Substitutions in a minibinder against a carrier domain

The target is the carrier domain of 3-methylorcinaldehyde synthase from Sarocladium schorii.

Target sequence: QDMIARVKAVMADISGLDISEIKDDSNLADLGIDSLVGMEMTHEIESTLKVELPESEIMSVVDMEGLLQCVAGAL

Starting binder sequence: QSLFSATDALLRRAEGNPALREKVRRVARVGLEHPELSPEAIQRAGERLLAQGNRPVSLAEAKRAIEAEQQ

Computed backbone of the complex, before any changes:
């Protein structure tokens, strides 16, 4: 049960990225994740991992490190 | 209520249905481009559009639906 791998799998599915392109320190905008994709991604992460991601925290996320910290804190 | 929470609620309704997800994307895009439209109106219009089935909607149609829900 690897949280990082599960998050990356959701991201790859939504964004069309190869999972190998998603590094643990990738900038989300550089991966092509805009506001609309981000909202869909957030929903899918919540649904898949059965967590609730507070909007106030997720809105300030700009890179994978921040995203993974937010998800880890919500487990 | 925010655009994020309204969009999340609509995505839950559209779960497992790619055509309905596309409708949600169009509704959410209108919300991003038109901050004067309330998240409550966005969610109500989205729910109506999803209930109408899988037929695609244009951005203009989505905007009109939201405006009809707006007070």
């Amino acid at each position: 049960q690897d949280m990082i791998a599960r998050v990356k799998a959701v991201m790859a599915d939504i964004s069309g990225l190869d999972i190998s392109e998603i590094k643990d320190d990738s900038n989300l905008a550089d991966l092509g994740i805009d506001s609309l994709v981000g909202m869909e991604m957030t929903h899918e992460i919540e649904s898949t991992l059965k967590v609730e991601l507070p909007e106030s925290e997720i809105m300030s996320v700009v890179d994978m490190e921040g995203l993974l910290q937010c998800v880890a804190g919500a487990l | 209520q925010s655009l994020f929470s309204a969009t999340d609620a609509l995505l839950r309704r559209a779960e497992g249905n790619p055509a309905l997800r596309e409708k949600v994307r169009r509704v959410a895009r209108v919300g991003l481009e038109h901050p004067e439209l309330s998240p409550e109106a966005i969610q109500r219009a989205g729910e109506r559009l999803l209930a109408q089935g899988n037929r695609p909607v244009s951005l203009a149609e989505a905007k009109r639906a939201i405006e009809a829900e707006q007070q």

All structures and effects on binding described here come from computation, not from measurement.

1. What do F4->M, T7->L and D8->S do together in the binder's first helix? Prediction: The combination is expected to hurt badly. In the starting design, F4 rests against target M39, E55, I58 and M59, T7 touches target M39, and D8 hydrogen-bonds to target H43. The variant has no reliable modelled placement, and no single substitution can be blamed.

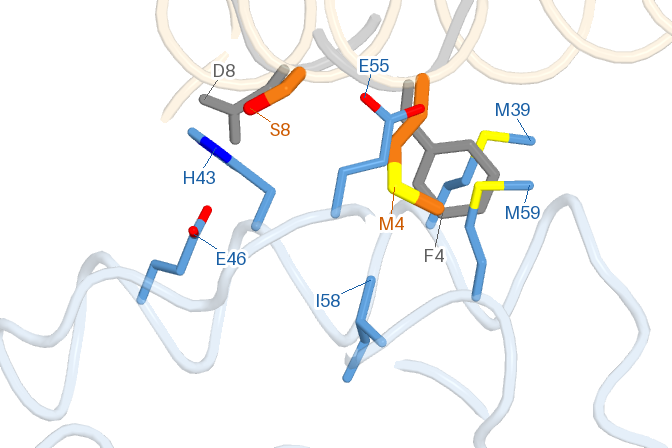
F4->M and D8->S near target M39, H43, E46 and E55, with old side chains gray, new ones orange and target residues blue. Throughout, dashed lines are the polar contacts of just the one model drawn; the text follows the consensus of the predictions, so the two can differ.

2. How does S2->D, just ahead of that helix, compare with the start? Prediction: Predicted affinity falls steeply. Binder S2 hydrogen-bonds to target E55, and with aspartate no convincing complex forms in the model. Placing a negative charge beside that glutamate probably turns an attraction into a repulsion.

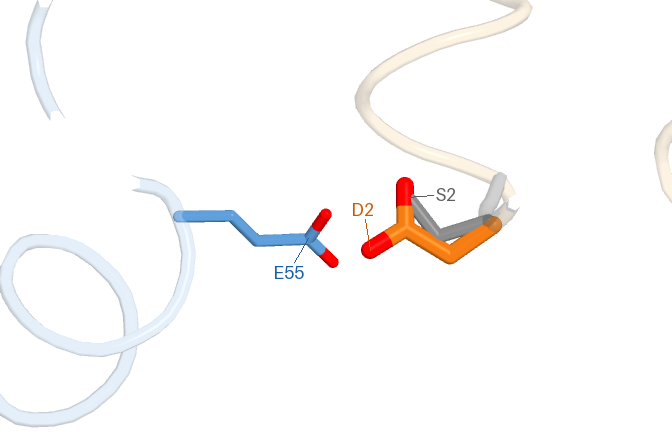
S2->D beside target E55, overlaid on the starting pose.

3. What if the binder takes E15->Q, R21->F and L32->F? Prediction: The predicted effect is strongly negative. Loop residue E15 hydrogen-bonds to target H43, while in the binder's second helix R21 forms salt bridges with target E40 and E44, and L32 lies against target S35, L36 and M39. The variant cannot be placed reliably. Losing the arginine's charge may contribute, though the substitutions are not separated.

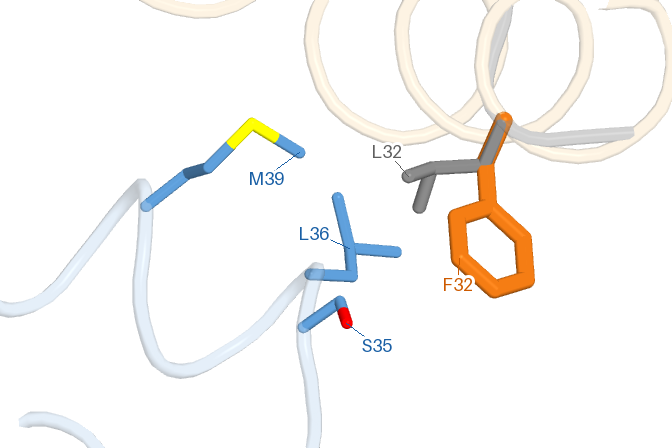
L32->F near target S35, L36 and M39, overlaid on the starting pose.

4. What follows from R25->I in the binder's second helix? Prediction: It is predicted to be highly deleterious. R25 makes a salt bridge with target E40, which a short, uncharged isoleucine cannot reproduce. That loss plausibly explains why the binding geometry becomes uncertain.

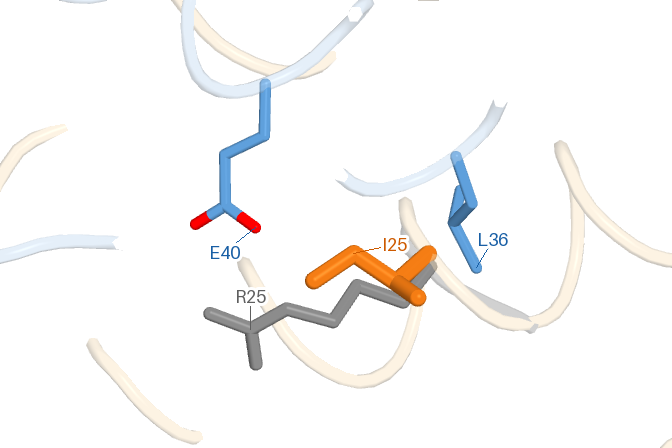
R25->I near target L36 and E40, overlaid on the starting pose.

5. What does binder T7->L do alone? Prediction: It is expected to hurt severely. T7 sits against target M39, and the leucine variant finds no dependable pose. Although leucine generally pairs well with methionine, this spot may lack room for it.

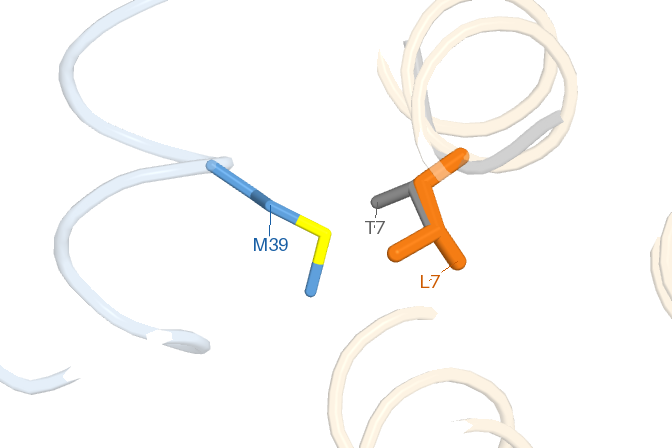
T7->L beside target M39, overlaid on the starting pose.

6. How does R12->L in the binder's first helix fare? Prediction: Predicted affinity falls sharply. R12 leans on target H43, and with leucine the complex is poorly defined. The position may prefer a polar side chain, but that contact alone does not explain so large a drop.

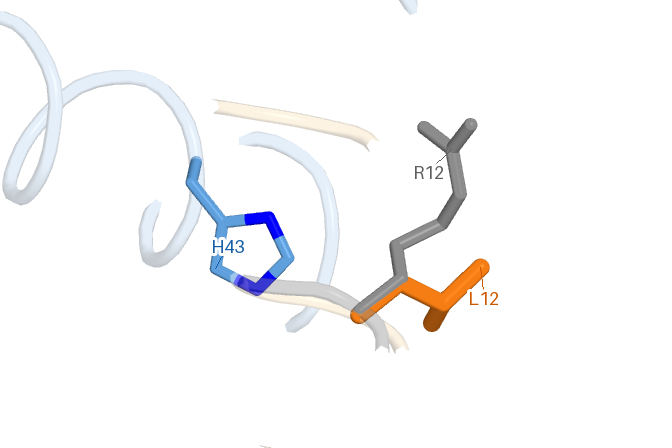
R12->L beside target H43, overlaid on the starting pose.

7. What about L11->G, one position earlier in the binder? Prediction: The predicted effect is large and negative. L11 covers target E40 and H43, and the variant has no clear docking position. Glycine removes the packing surface and tends to loosen helices, either of which could matter.

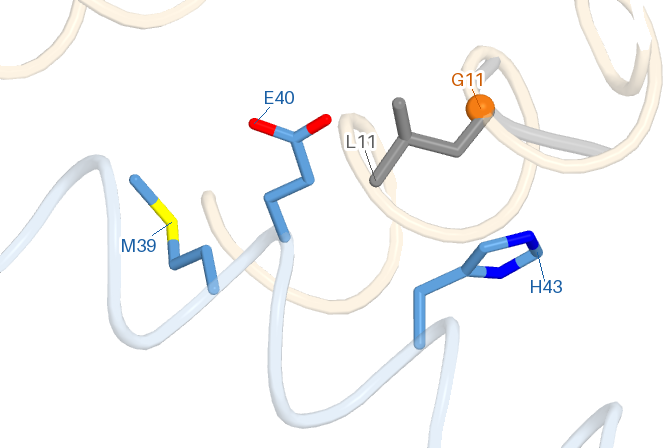
L11->G near target M39, E40 and H43, overlaid on the starting pose.

8. What comes of combining L3->K, L11->R and R29->G in the binder? Prediction: The set is predicted to be strongly deleterious. L3 and R29 only graze target M39 and L36, respectively, whereas L11 lies firmly on target E40 and H43. Replacing L11 is therefore a reasonable suspect, but with no trustworthy pose and several substitutions, the cause stays open.

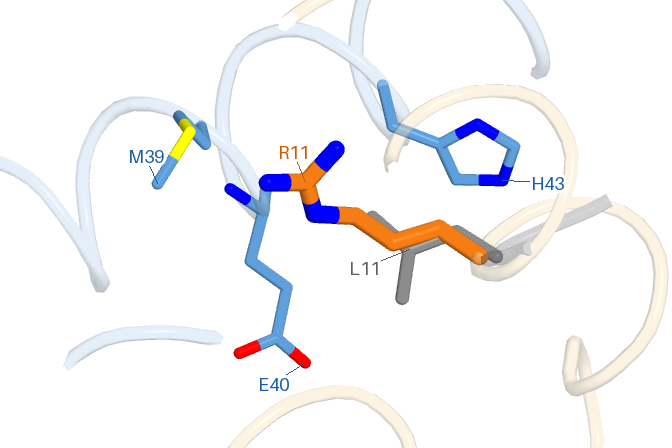
L11->R near target M39, E40 and H43, overlaid on the starting pose.

9. How does the binder respond to L11->F? Prediction: Predicted affinity rises, and this variant becomes the current lead. F11 meets target E40 and H43 just as leucine does, while binder F4 loses its packing against target M39. The flat ring may fit the histidine and the glutamate's carbon chain more closely.

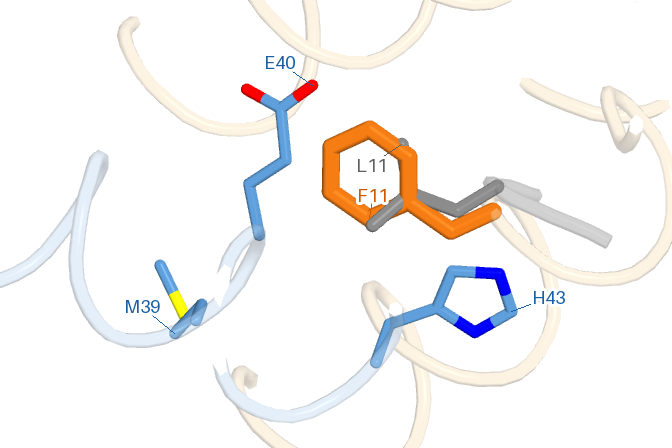
L11->F near target M39, E40 and H43.

10. With F11 carried forward, what does F11->N do? Prediction: It is expected to hurt greatly. The ring that covers target E40 and H43 is gone, and no credible complex emerges. A small polar amide probably offers too little surface to replace it.

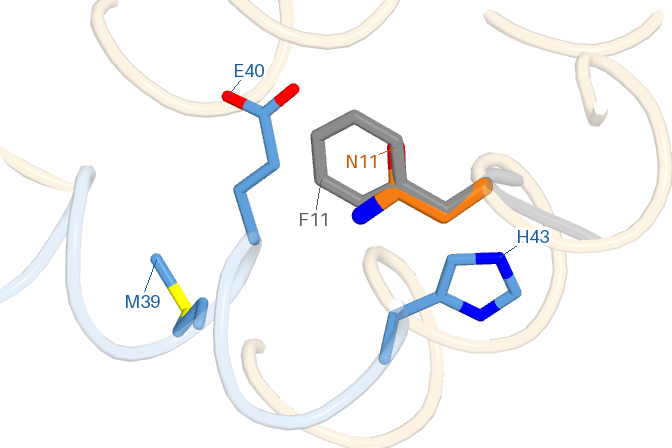
F11->N near target M39, E40 and H43, overlaid on the current lead's pose.

11. What is the joint effect of binder F4->Y, R21->K and P56->F? Prediction: It is predicted to be neutral, so the current lead stays. Y4 keeps the contacts F4 now has with target T42, E55 and I58, but loses target M59. K21 retains the salt bridge to target E44 and drops the one to E40. Binder loop position 56 makes no lasting target contact with either side chain.

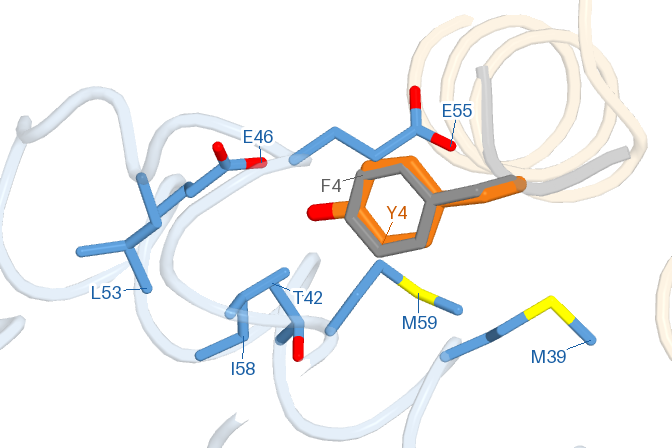
F4->Y among target M39, T42, E55, I58 and M59.

12. Where does F11->I leave the binder? Prediction: Predicted affinity falls far below that of the current lead. Without the ring on target E40 and H43, the binder's placement is unresolved. Isoleucine is as hydrophobic as the original leucine, so its branching next to the backbone may be the problem.

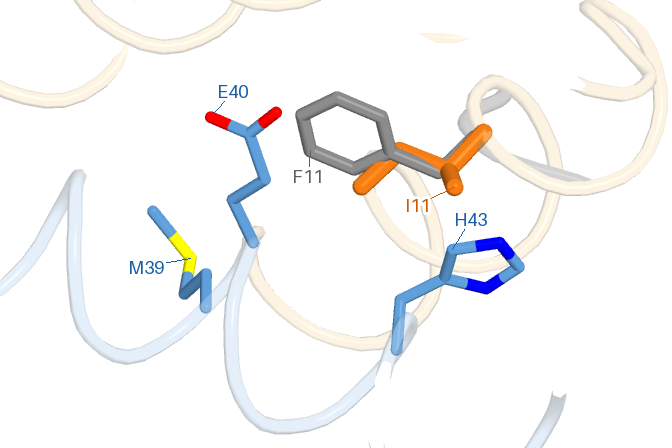
F11->I near target M39, E40 and H43, overlaid on the current lead's pose.

13. What happens with binder R25->M? Prediction: The predicted effect is negative. R25 both lies against target E40 and pairs with its charge. M25 keeps the packing and reaches target L36, and binder R21 gains packing against target E40. These additions apparently do not repay the lost salt bridge.

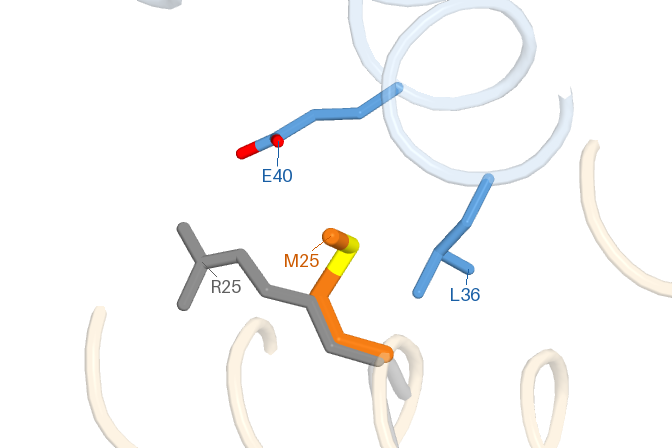
R25->M near target L36 and E40.

14. How do binder L3->V, F11->V and R25->S perform together? Prediction: They are expected to hurt badly. L3 only brushes target M39, but F11 covers target E40 and H43, and R25 bridges to target E40. The variant has no settled pose, and removing both the ring and the charge is a likely reason, though their shares are unknown.

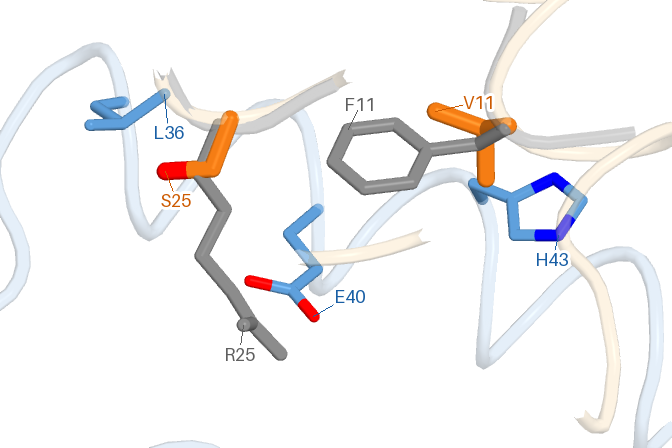
R25->S and F11->V near target L36, E40 and H43, overlaid on the current lead's pose.

15. What does R21->Y do in the binder's second helix? Prediction: It is predicted to be very deleterious. Salt bridges to target E40 and E44 give way to hydrogen bonds with target H43 and E44, plus packing against E44. Neutral contacts seem a poor exchange for a positive charge on this acidic patch.

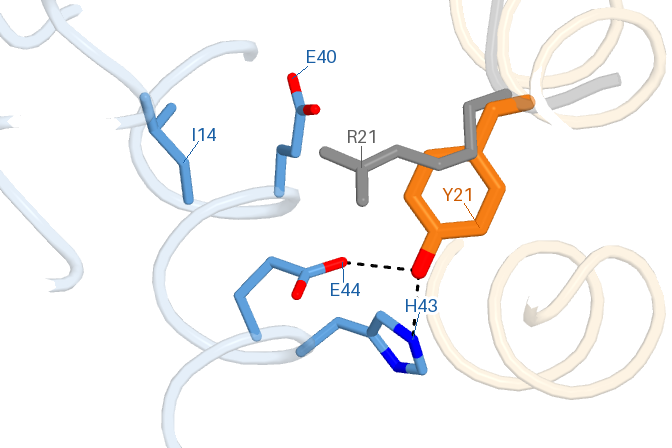
R21->Y near target I14, E40, H43 and E44.

16. What results from F4->R, R12->S and R25->N in the binder? Prediction: Predicted affinity falls a long way. R4 gains a salt bridge to target E46 and still touches E55, but leaves target T42, I58 and M59. S12 trades packing against target H43 for a backbone hydrogen bond, and N25 holds target E40 by a hydrogen bond instead of a salt bridge. Elsewhere, binder L3 settles on target M39, while binder S2 and E15 lose their hydrogen bonds to target E55 and H43. The cost may be spread across these losses.

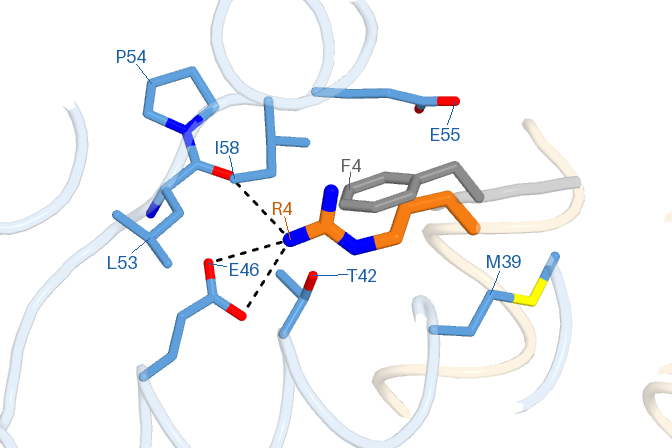
F4->R among target M39, T42, E46, E55 and I58.

17. What about R29->Q in the binder's second helix? Prediction: It is expected to help, and it joins F11 in the current lead. Both arginine and glutamine rest on target L36, and binder L3 now packs against target M39. A neutral side chain may sit more comfortably beside leucine, although the contacts give no firm explanation.

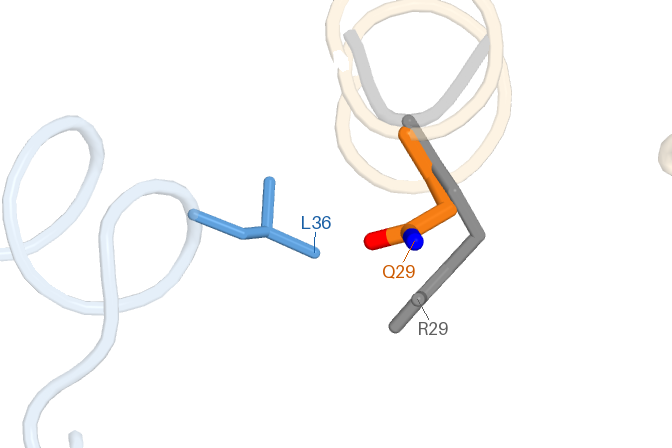
R29->Q beside target L36.

18. How does binder F11->W compare with the current lead? Prediction: The predicted effect is strongly negative. Phenylalanine fits against target E40 and H43, whereas tryptophan yields no reliable arrangement. Its double ring is probably too bulky for the site.

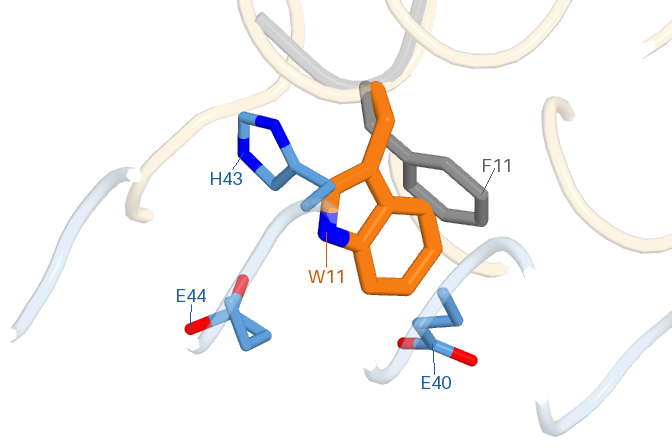
F11->W near target E40, H43 and E44, overlaid on the current lead's pose.

19. What do F4->L, D8->K and R12->H do together in the binder's first helix? Prediction: They are predicted to be highly beneficial, and all are kept. D8 hydrogen-bonds to target H43 but sits near the like charge of target E46, whereas K8 lies along both and forms a salt bridge with E46. L4 keeps target T42 and E55, gains M39 and gives up I58 and M59. H12 only skims target H43, on which R12 packs. Turning repulsion into attraction is an appealing explanation, but no variant isolates it.

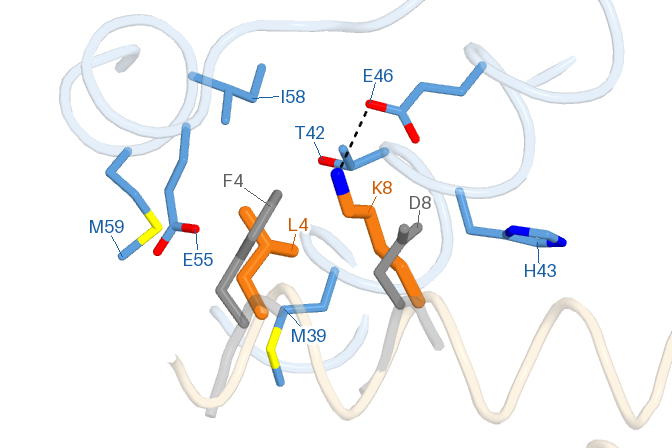
F4->L and D8->K among target M39, T42, H43, E46 and E55.

The best design overall is variant 19, which carries F4->L, D8->K, L11->F, R12->H and R29->Q. Its interface is modelled with confidence, and its predicted affinity is far above that of the start.

Final binder sequence: QSLLSATKALFHRAEGNPALREKVRRVAQVGLEHPELSPEAIQRAGERLLAQGNRPVSLAEAKRAIEAEQQ

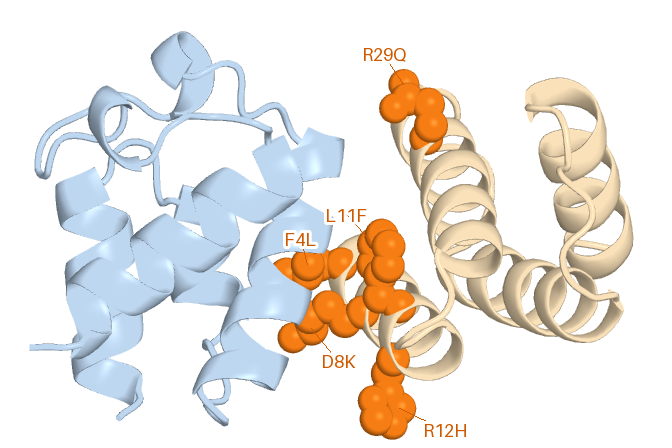
The final complex, with the target pale blue, the binder pale orange and side chains that differ from the start as orange spheres.

The predictions favor a binder that meets the target's acidic helix with positive charges and fills the spaces between them with closely fitted side chains. Binder R21 pairs with target E40 and E44, binder R25 with target E40, and binder K8 with target E46, although K8 is tested only alongside L4 and H12. Lysine at binder position 21 appears tolerable in combination.

For packing, the predictions favor phenylalanine at binder position 11, over target E40 and H43, with leucine second. Binder L3, L4, T7 and L32 gather around target M39, and L32 also covers target S35 and L36. Glutamine is preferred to arginine at binder position 29, while binder S2 and E15 supply hydrogen bonds to target E55 and H43.

In the binder, the predictions argue against uncharged replacements at 21 or 25, aspartate at 2, leucine at 7 or 12, and side chains at 11 that are tiny, polar, branched next to the backbone or as large as tryptophan.